# A helical minibinder against ubiquitin-fold modifier-conjugating enzyme 1

## The starting design

We start with an 82-residue minibinder modelled against ubiquitin-fold modifier-conjugating enzyme 1 from flowering plants (Mesangiospermae).

Target sequence: MEGWDPNTKSTLTRIPLLTTKAGPRDGAAWTQRLKEEYKSLIAYTQMNKSNDNDWFRISASNPEGTRWTGKCWYVHNLLKYEFDLQFDIPITYPATAPELELPEIDGKTQKMYRGGKICLTVHFKPLWAKNCPRFGIAHALCLGLAPWLAAEIPILVDSGAIKHKDDAATSAES

Starting binder sequence: SLEEYNEELIRMAEDMIREVERRGGGAGPERDALENLAVLAQHARALIAASSGDEEEEEEDRELLDFIRNQMEDYFRDFLQQ

In silico complex, binder last:
Amino acid sequence: MEGWDPNTKSTLTRIPLLTTKAGPRDGAAWTQRLKEEYKSLIAYTQMNKSNDNDWFRISASNPEGTRWTGKCWYVHNLLKYEFDLQFDIPITYPATAPELELPEIDGKTQKMYRGGKICLTVHFKPLWAKNCPRFGIAHALCLGLAPWLAAEIPILVDSGAIKHKDDAATSAES
Amino acid sequence: SLEEYNEELIRMAEDMIREVERRGGGAGPERDALENLAVLAQHARALIAASSGDEEEEEEDRELLDFIRNQMEDYFRDFLQQ
């Protein structure tokens, strides 16, 4: 796994793999795929809680399970930064990974496309394709979002491009 | 049973949403999250109904219901602390 650190590689091996190759238009197979998605998310969440790093909270926001919303957190210099997290399941899923969005910081880094869609390393898409259909939402968070936050949030905070809620409230004085 | 547990979660979500409405919290991220979890609980009903009933599927379904419960409790607690 070129391009990922040892902690990410170790975490990845502990997230349950998926088996059903189904997207949103595949009827009962999609229902089975969603069940597998929740299994992997639950395992990843439990692992994170046991490590005192419960860094995301997401759920499907429509009955079809194709719109996902929630929050993620990153700790930098002992302060916990919170971001809205959202994404759609693409029609070609799981061949195509979901494009994860952090709309609140749209335009604040070059590692982001329009609409707050995070820009992942060049290694991500080949790895995703090689492992289709075994990777799901939890794997996209583990391989994509977590390393992206670790690379970008410290830079954005240290440069002053984003501020913690407490600091932002204080700075709002005229 | 899993069906009984799922029905309990659906009722719990409905109660939490009514309490939010009673307290005048008809809008906000916690209210929205509780609605999304209620949708997930309804979705889980179909998934559980489709299960074959073997031990592995039953354990997976129970873990899903536990996840829903924990999420509802977290969001409701967040609302109460506002």
């Amino acid at each position: 796994m070129e391009g990922w650190d040892p902690n990410t590689k170790s975490t990845l091996t502990r997230i349950p793999l998926l088996t059903t190759k189904a997207g949103p238009r595949d009827g009962a197979a999609w229902t089975q795929r969603l069940k597998e998605e929740y299994k992997s998310l639950i395992a990843y969440t439990q692992m994170n809680k046991s490590n005192d790093n419960d860094w995301f909270r997401i759920s499907a926001s429509n009955p079809e399970g194709t719109r996902w919303t929630g929050k993620c957190w990153y700790v930098h210099n002992l302060l916990k930064y919170e971001f809205d997290l959202q994404f759609d399941i693409p029609i070609t899923y799981p061949a195509t990974a979901p494009e994860l969005e952090l709309p609140e910081i749209d335009g604040k880094t070059q590692k982001m496309y329009r609409g707050g869609k995070i820009c992942l390393t060049v290694h991500f898409k080949p790895l995703w394709a090689k492992n289709c259909p075994r990777f799901g939402i939890a794997h996209a968070l583990c391989l994509g979002l977590a390393p992206w936050l670790a690379a970008e949030i410290p830079i954005l905070v240290d440069s002053g491009a984003i501020k913690h809620k407490d600091d932002a409230a204080t700075s709002a004085e005229s | 049973s899993l069906e009984e547990y799922n029905e309990e979660l659906i009722r719990m979500a409905e109660d939490m949403i009514r309490e939010v409405e009673r307290r005048g919290g008809g809008a906000g991220p916690e209210r929205d999250a509780l609605e999304n979890l209620a949708v997930l609980a309804q979705h889980a009903r179909a998934l559980i109904a489709a299960s074959s009933g073997d031990e592995e599927e039953e354990e997976e379904d129970r873990e899903l219901l536990d996840f829903i419960r924990n999420q509802m409790e977290d969001y409701f607690r967040d609302f109460l602390q506002q």

The binder meets the target with its second and third helices. From helix 2, N36, V39 and H43 reach a target loop comprising S61, N62 and P63. Binder L40, L47, L64 and F67 rest against a target helix bearing T31, Y38 and I42. Helix 3 also supplies salt bridges: E60 to target K39, D61 to target K35, and D78 to R57 on a target strand.

All structures and outcomes here are computed, so each verdict reflects how a predicted interface is rated and has no experiment behind it. Every variant is built on the baseline, the best design so far, and compared with it. Mutations always refer to the binder.

## Contacts along the two helices

The variant L40E/D61A/Q71F/D78E ranks far worse than the starting design. In the baseline, L40 lies against target Y38, D61 pairs with target K35, and Q71 and D78 both meet target R57. The variant cannot be placed reliably, so its contacts are unknown. Adding a charge beside an aromatic ring and deleting a salt bridge are both plausible costs, but the mutations cannot be judged separately.

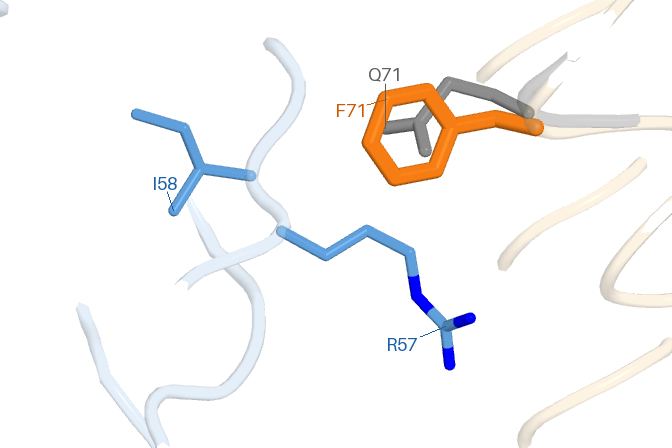
Q71F near target R57 and I58, with the variant laid onto the baseline pose; the old side chain is gray, the new one orange and target residues blue. These views use one predicted model apiece and draw its polar contacts as dashes; the discussion ignores those that don't recur across predictions.

H43F is predicted to impair binding. H43 donates a hydrogen bond to the backbone of target P63, and with phenylalanine the binder's position becomes uncertain. The new ring is similar in shape but has no nitrogen, which suggests that polarity matters here.

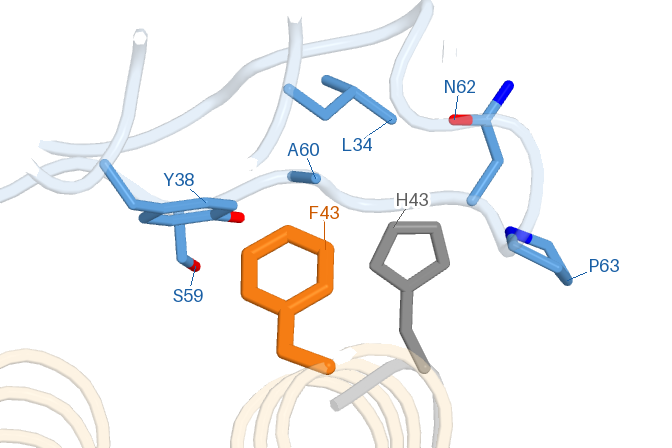
H43F laid onto the baseline pose, with target L34, Y38, A60 and P63 among the residues drawn.

With E63D/L64G/Q71L/D78E, predicted binding is greatly reduced. Binder E63 only grazes target I42, whereas L64 covers part of target Y38, and Q71 and D78 engage target R57. No dependable arrangement emerges for the variant. Glycine removes the leucine's packing surface and tends to weaken a helix, making L64G a reasonable but unproven suspect.

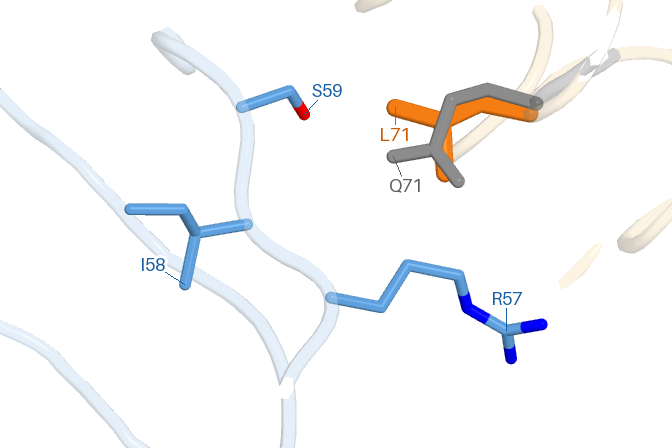
Q71L laid onto the baseline pose, beside target R57, I58 and S59.

L47Y/E60F/D61G/F67I is predicted to be severely damaging. It removes the acids that pair with target K39 and K35, and it reshapes the side chains touching target T31 (position 47) and target Y38 and I42 (position 67). The resulting complex is poorly defined, perhaps because charge pairing and packing are disturbed together.

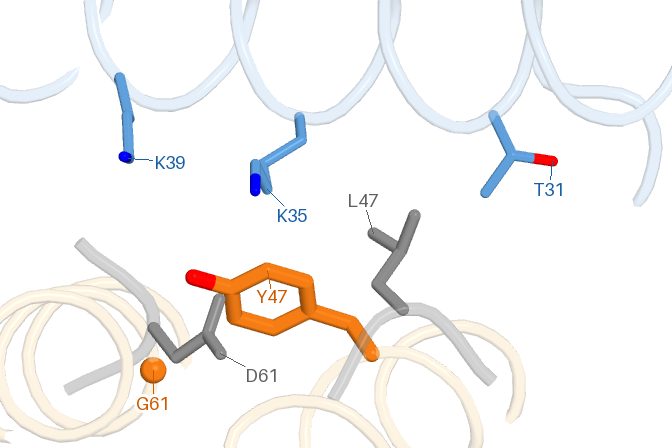
L47Y and D61G, shown with target T31, K35 and K39.

E63H ranks worse, and the binder's placement is again doubtful. The original glutamate hardly reaches target I42, so the contacts do not explain this result.

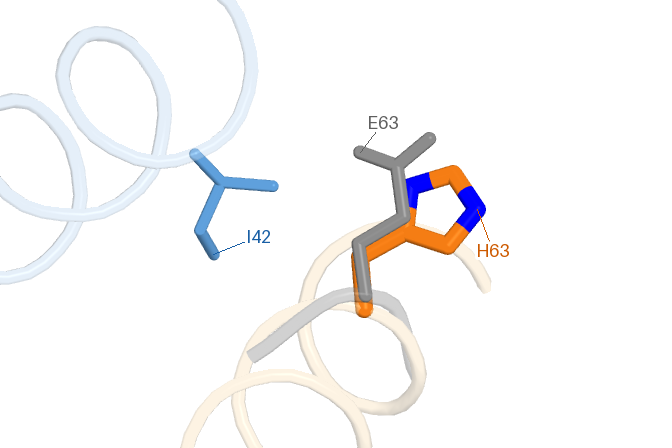
E63H beside target I42.

## Around the target's S59–P63 segment

Predicted binding falls sharply with N36L/E63Q. Binder N36 sits against target S61, while E63 is at the edge of the interface near target I42. The variant has no trustworthy binding geometry. Leucine may be a poor partner for a serine-rich surface, although the lost charge at 63 could also contribute.

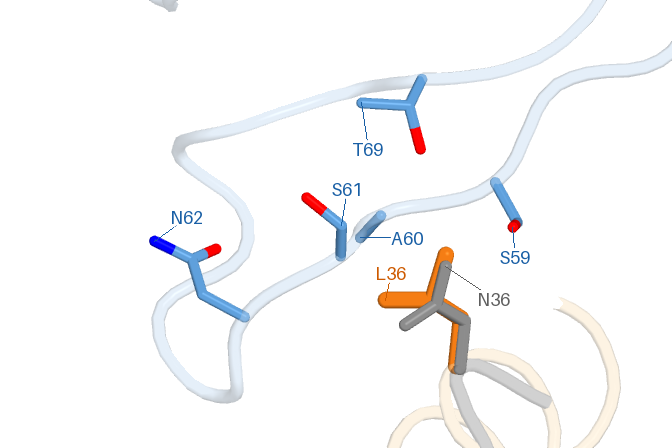
N36L laid onto the baseline pose, near target S59, A60, S61, N62 and T69.

V39N/D61R is also predicted to impair binding greatly, and it leaves the docking unresolved. V39 offers a compact nonpolar surface to target N62 and P63, which asparagine would make polar. Arginine at 61 replaces a salt bridge to target K35 with potential repulsion. Either could account for the drop.

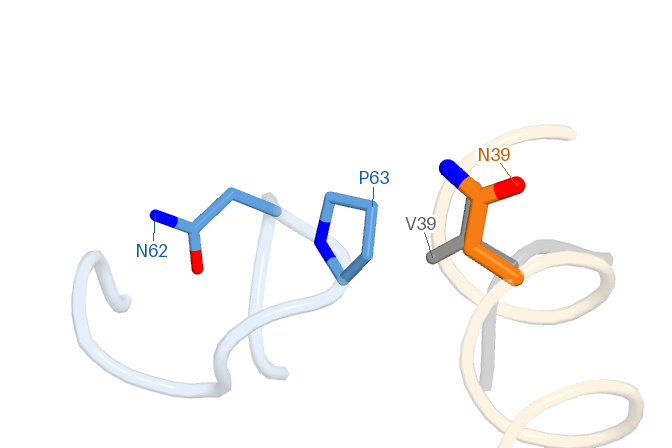
V39N laid onto the baseline pose, next to target N62 and P63.

N36H is predicted to be strongly advantageous. Like asparagine, histidine rests against target S61, but it also forms a hydrogen bond to target S59. Its longer reach and polar ring probably let it pack and bond at the same time. This mutation is carried forward into the new baseline.

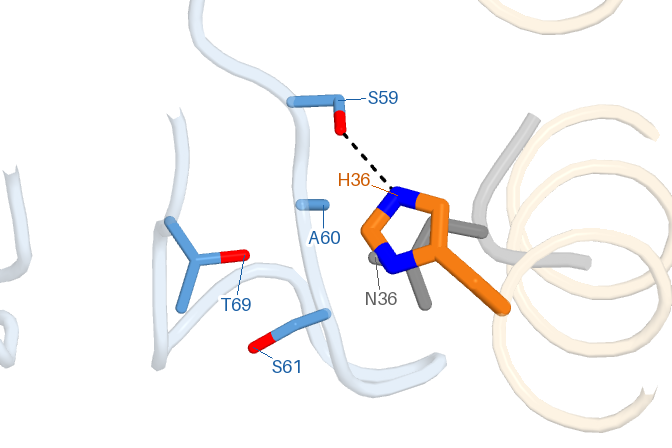
N36H among target S59, A60, S61 and T69.

## The helical face around target Y38 and K35

F67L ranks far worse than the N36H baseline. In that baseline, F67 spans target Y38, L41, I42 and T45; leucine keeps only I42. The binder shifts, with L47 coming against target K35 and Q71 losing its hydrogen bond to the backbone of target I58. A smaller hydrophobic side chain apparently cannot cover this broad patch.

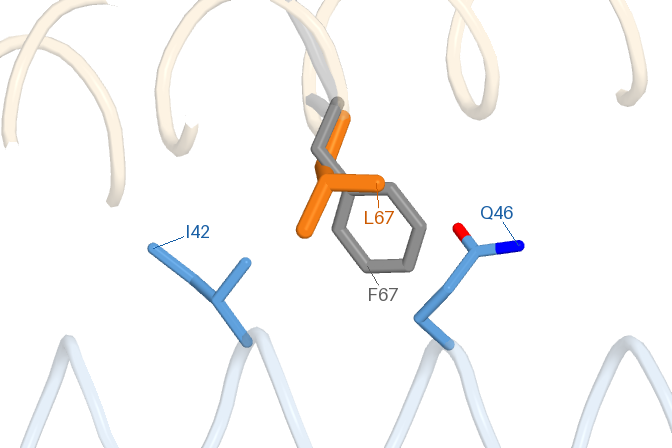
F67L near target I42 and Q46, with the baseline binder laid onto the new pose.

F67I is likewise predicted to be very damaging. Isoleucine loses the phenylalanine's partners and meets target Q46 instead, as the binder adopts a different orientation. Taken with the leucine result, this suggests that position 67 needs the size and flat face of a ring as well as hydrophobicity.

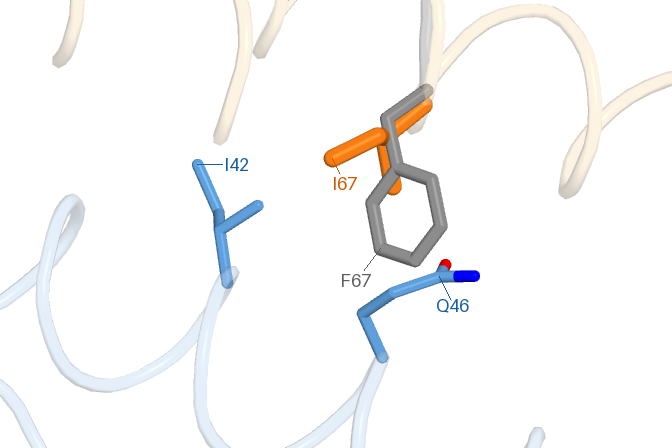
F67I near target I42 and Q46, with the baseline binder laid onto the new pose.

For Q42W/H43F/I68W/D74S, predicted binding is much reduced. Baseline H43 lies against target Y38 and A60 and hydrogen-bonds to target Y38 and the P63 backbone, whereas F43 touches only target L34. Binder Q42 and D74 contact target P63 and R57 respectively, but neither replacement holds a consistent contact. W68 stays against target Y38, as I68 does. The loss at 43 agrees with H43F alone, though the other mutations may add to it.

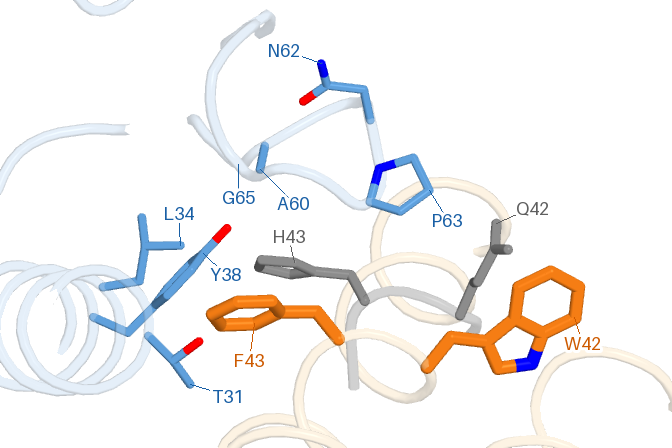
H43F and Q42W, with target L34, Y38, A60 and P63 among the residues drawn.

H43L/L64W ranks far below the baseline. Leucine cannot make the hydrogen bonds of H43, and tryptophan is much bulkier than L64, which fits against target K35 and Y38. The complex is too uncertain to read, so lost bonding and crowding both remain possible explanations.

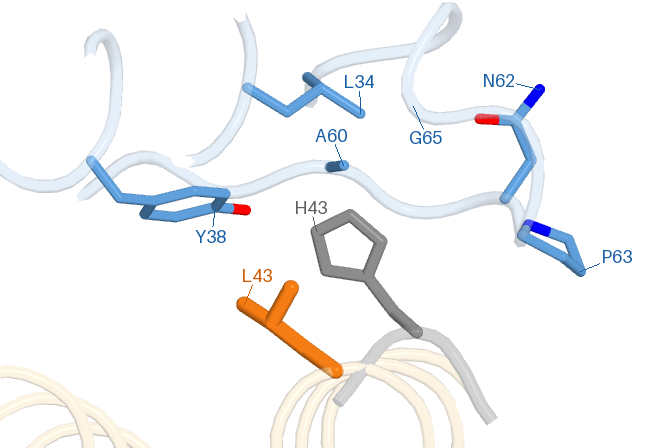
H43L amid target L34, Y38, A60, N62, P63 and G65.

D61L is predicted to impair binding severely, and the binder no longer settles clearly on the target. Leucine cannot replace the aspartate's salt bridge to target K35. This single mutation supports the inference that position 61 needs its negative charge, consistent with the earlier variants carrying alanine, glycine or arginine there.

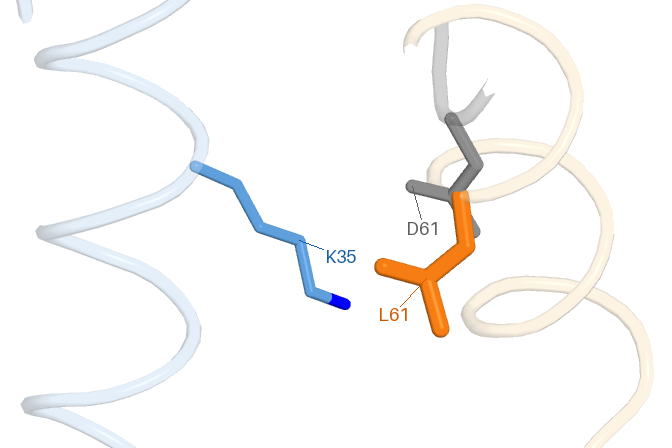
D61L opposite target K35.

L47F/D74E is predicted to improve binding. Baseline L47 contacts target L34 and Y38; phenylalanine keeps these, adds packing against target T31 and K35, and preserves a backbone hydrogen bond with K35. E74 still lies against target R57 and now forms a salt bridge with it, plausibly through its extra length. Elsewhere, H36 gains hydrogen bonding to target T69 and V39 reaches target A60, while F67 loses target T45. Neither mutation can be credited alone, and both enter the baseline.

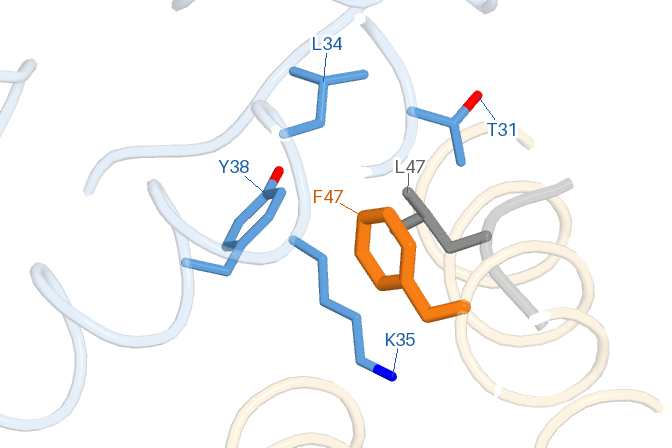
L47F against target T31, L34, K35 and Y38.

## The edges of the interface

E63I ranks far worse than this updated baseline. Glutamate only brushes target I42, and isoleucine finds no lasting partner. The other changes are remote: V39 loses target A60 and P63, and H36 loses its bond to the target T69 backbone. New contacts form from L40 to target Y38, H43 to the target N62 backbone and E74 to target K49. The effect seems indirect, since the contacts at 63 do not explain it.

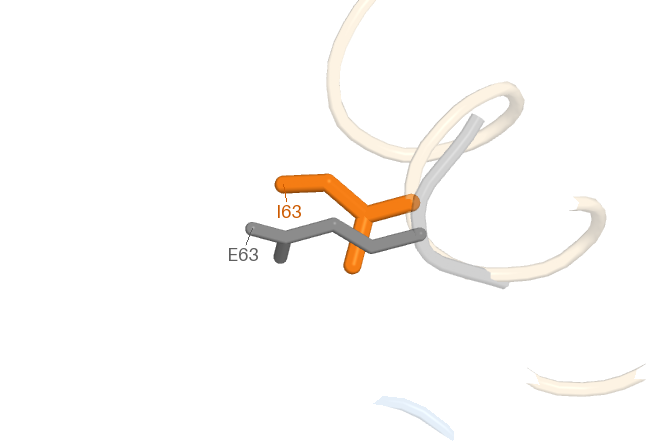
E63I, with no target residue close enough to be drawn.

Predicted binding is greatly reduced by E63L/L64Y. Position 63 remains marginal, but Y64 meets target Y38 and K39, whereas L64 meets target K35, Y38 and I42. The binder slides, and H36 trades target S61 and T69 for target Y38 and A60. The larger ring at 64 may displace the binder, although a contribution from E63L cannot be excluded.

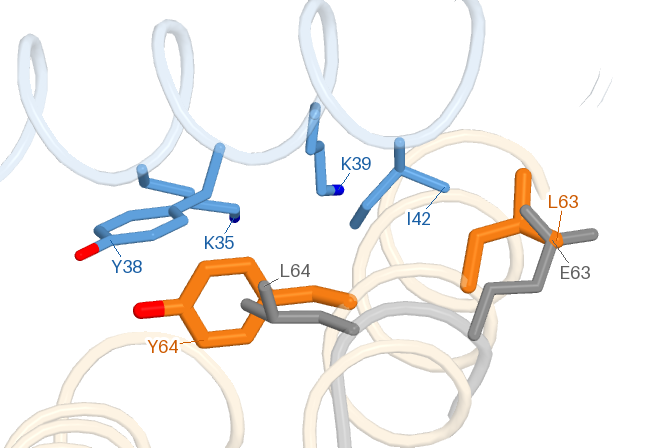
L64Y and E63L, shown with target K35, Y38, K39 and I42.

E35S/Q42Y/E63I/Y75H is predicted to be advantageous. Y42 lies against target P63, which glutamine only skims; aromatic rings often stack well on proline. H75 keeps the tyrosine's hydrogen bond to target S59 but gives up contact with target R57. S35 remains peripheral near target S61, as does I63 near target I42 and Q46.

Relative to the baseline, H36 gains a hydrogen bond to target S59, and H43 gains bonding and packing with target Y38. Lost contacts include L64 with target I42 and the packing of E74 against target R57. All four mutations are kept, with no individual credit. Because E63I alone ranks far worse, its effect either depends on its companions or is outweighed by them.

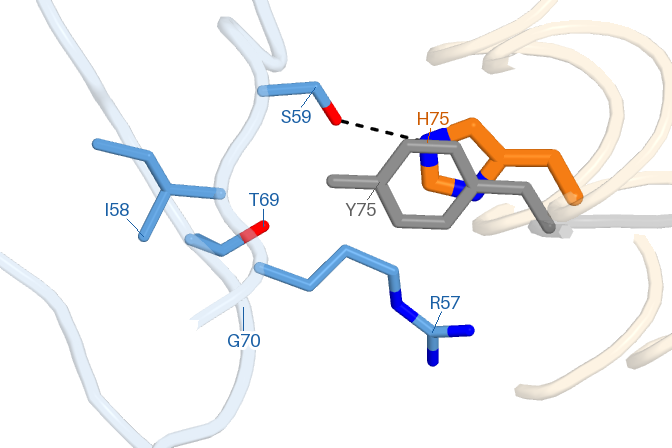
Y75H beside target R57, I58, S59, T69 and G70.

## What the predictions favor

The best design overall carries E35S/N36H/Q42Y/L47F/E63I/D74E/Y75H. It ranks far better than the start, and its interface is predicted with confidence.

Final binder sequence: SLEEYNEELIRMAEDMIREVERRGGGAGPERDALSHLAVLAYHARAFIAASSGDEEEEEEDRILLDFIRNQMEEHFRDFLQQ

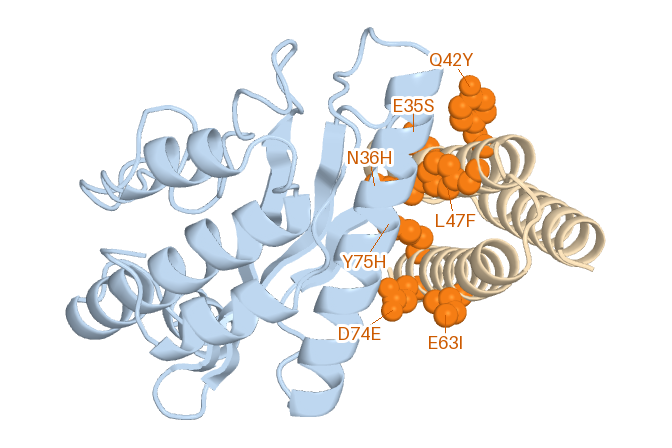
The whole final complex, with the target pale blue, the binder pale orange and side chains that differ from the start as orange spheres.

At the target's strand and loop, the predictions favor side chains that both pack and hydrogen-bond. Binder H36, the clearest individual gain, engages target S59, A60, S61 and T69, while H43 links target Y38 to the P63 backbone. V39 and Y42 cover target P63, and Q71 and H75 bond to the target I58 backbone and S59, though these positions are not tested singly.

On the target helix, the favored arrangement surrounds Y38 with hydrophobic side chains: binder F47, L64, F67 and I68. Acids complement the nearby positive charges, with binder E57 and D61 pairing with target K35, E60 with target K39, and D78 with target R57.

The predictions argue against purely nonpolar replacements for H43, smaller aliphatic residues at 67, and removing the acid at 61. Variants with glycine or large rings at 64 also fare badly, though always alongside other mutations. Position 63 calls for caution despite its slight contact, so any change there is best evaluated together with the rest of the design.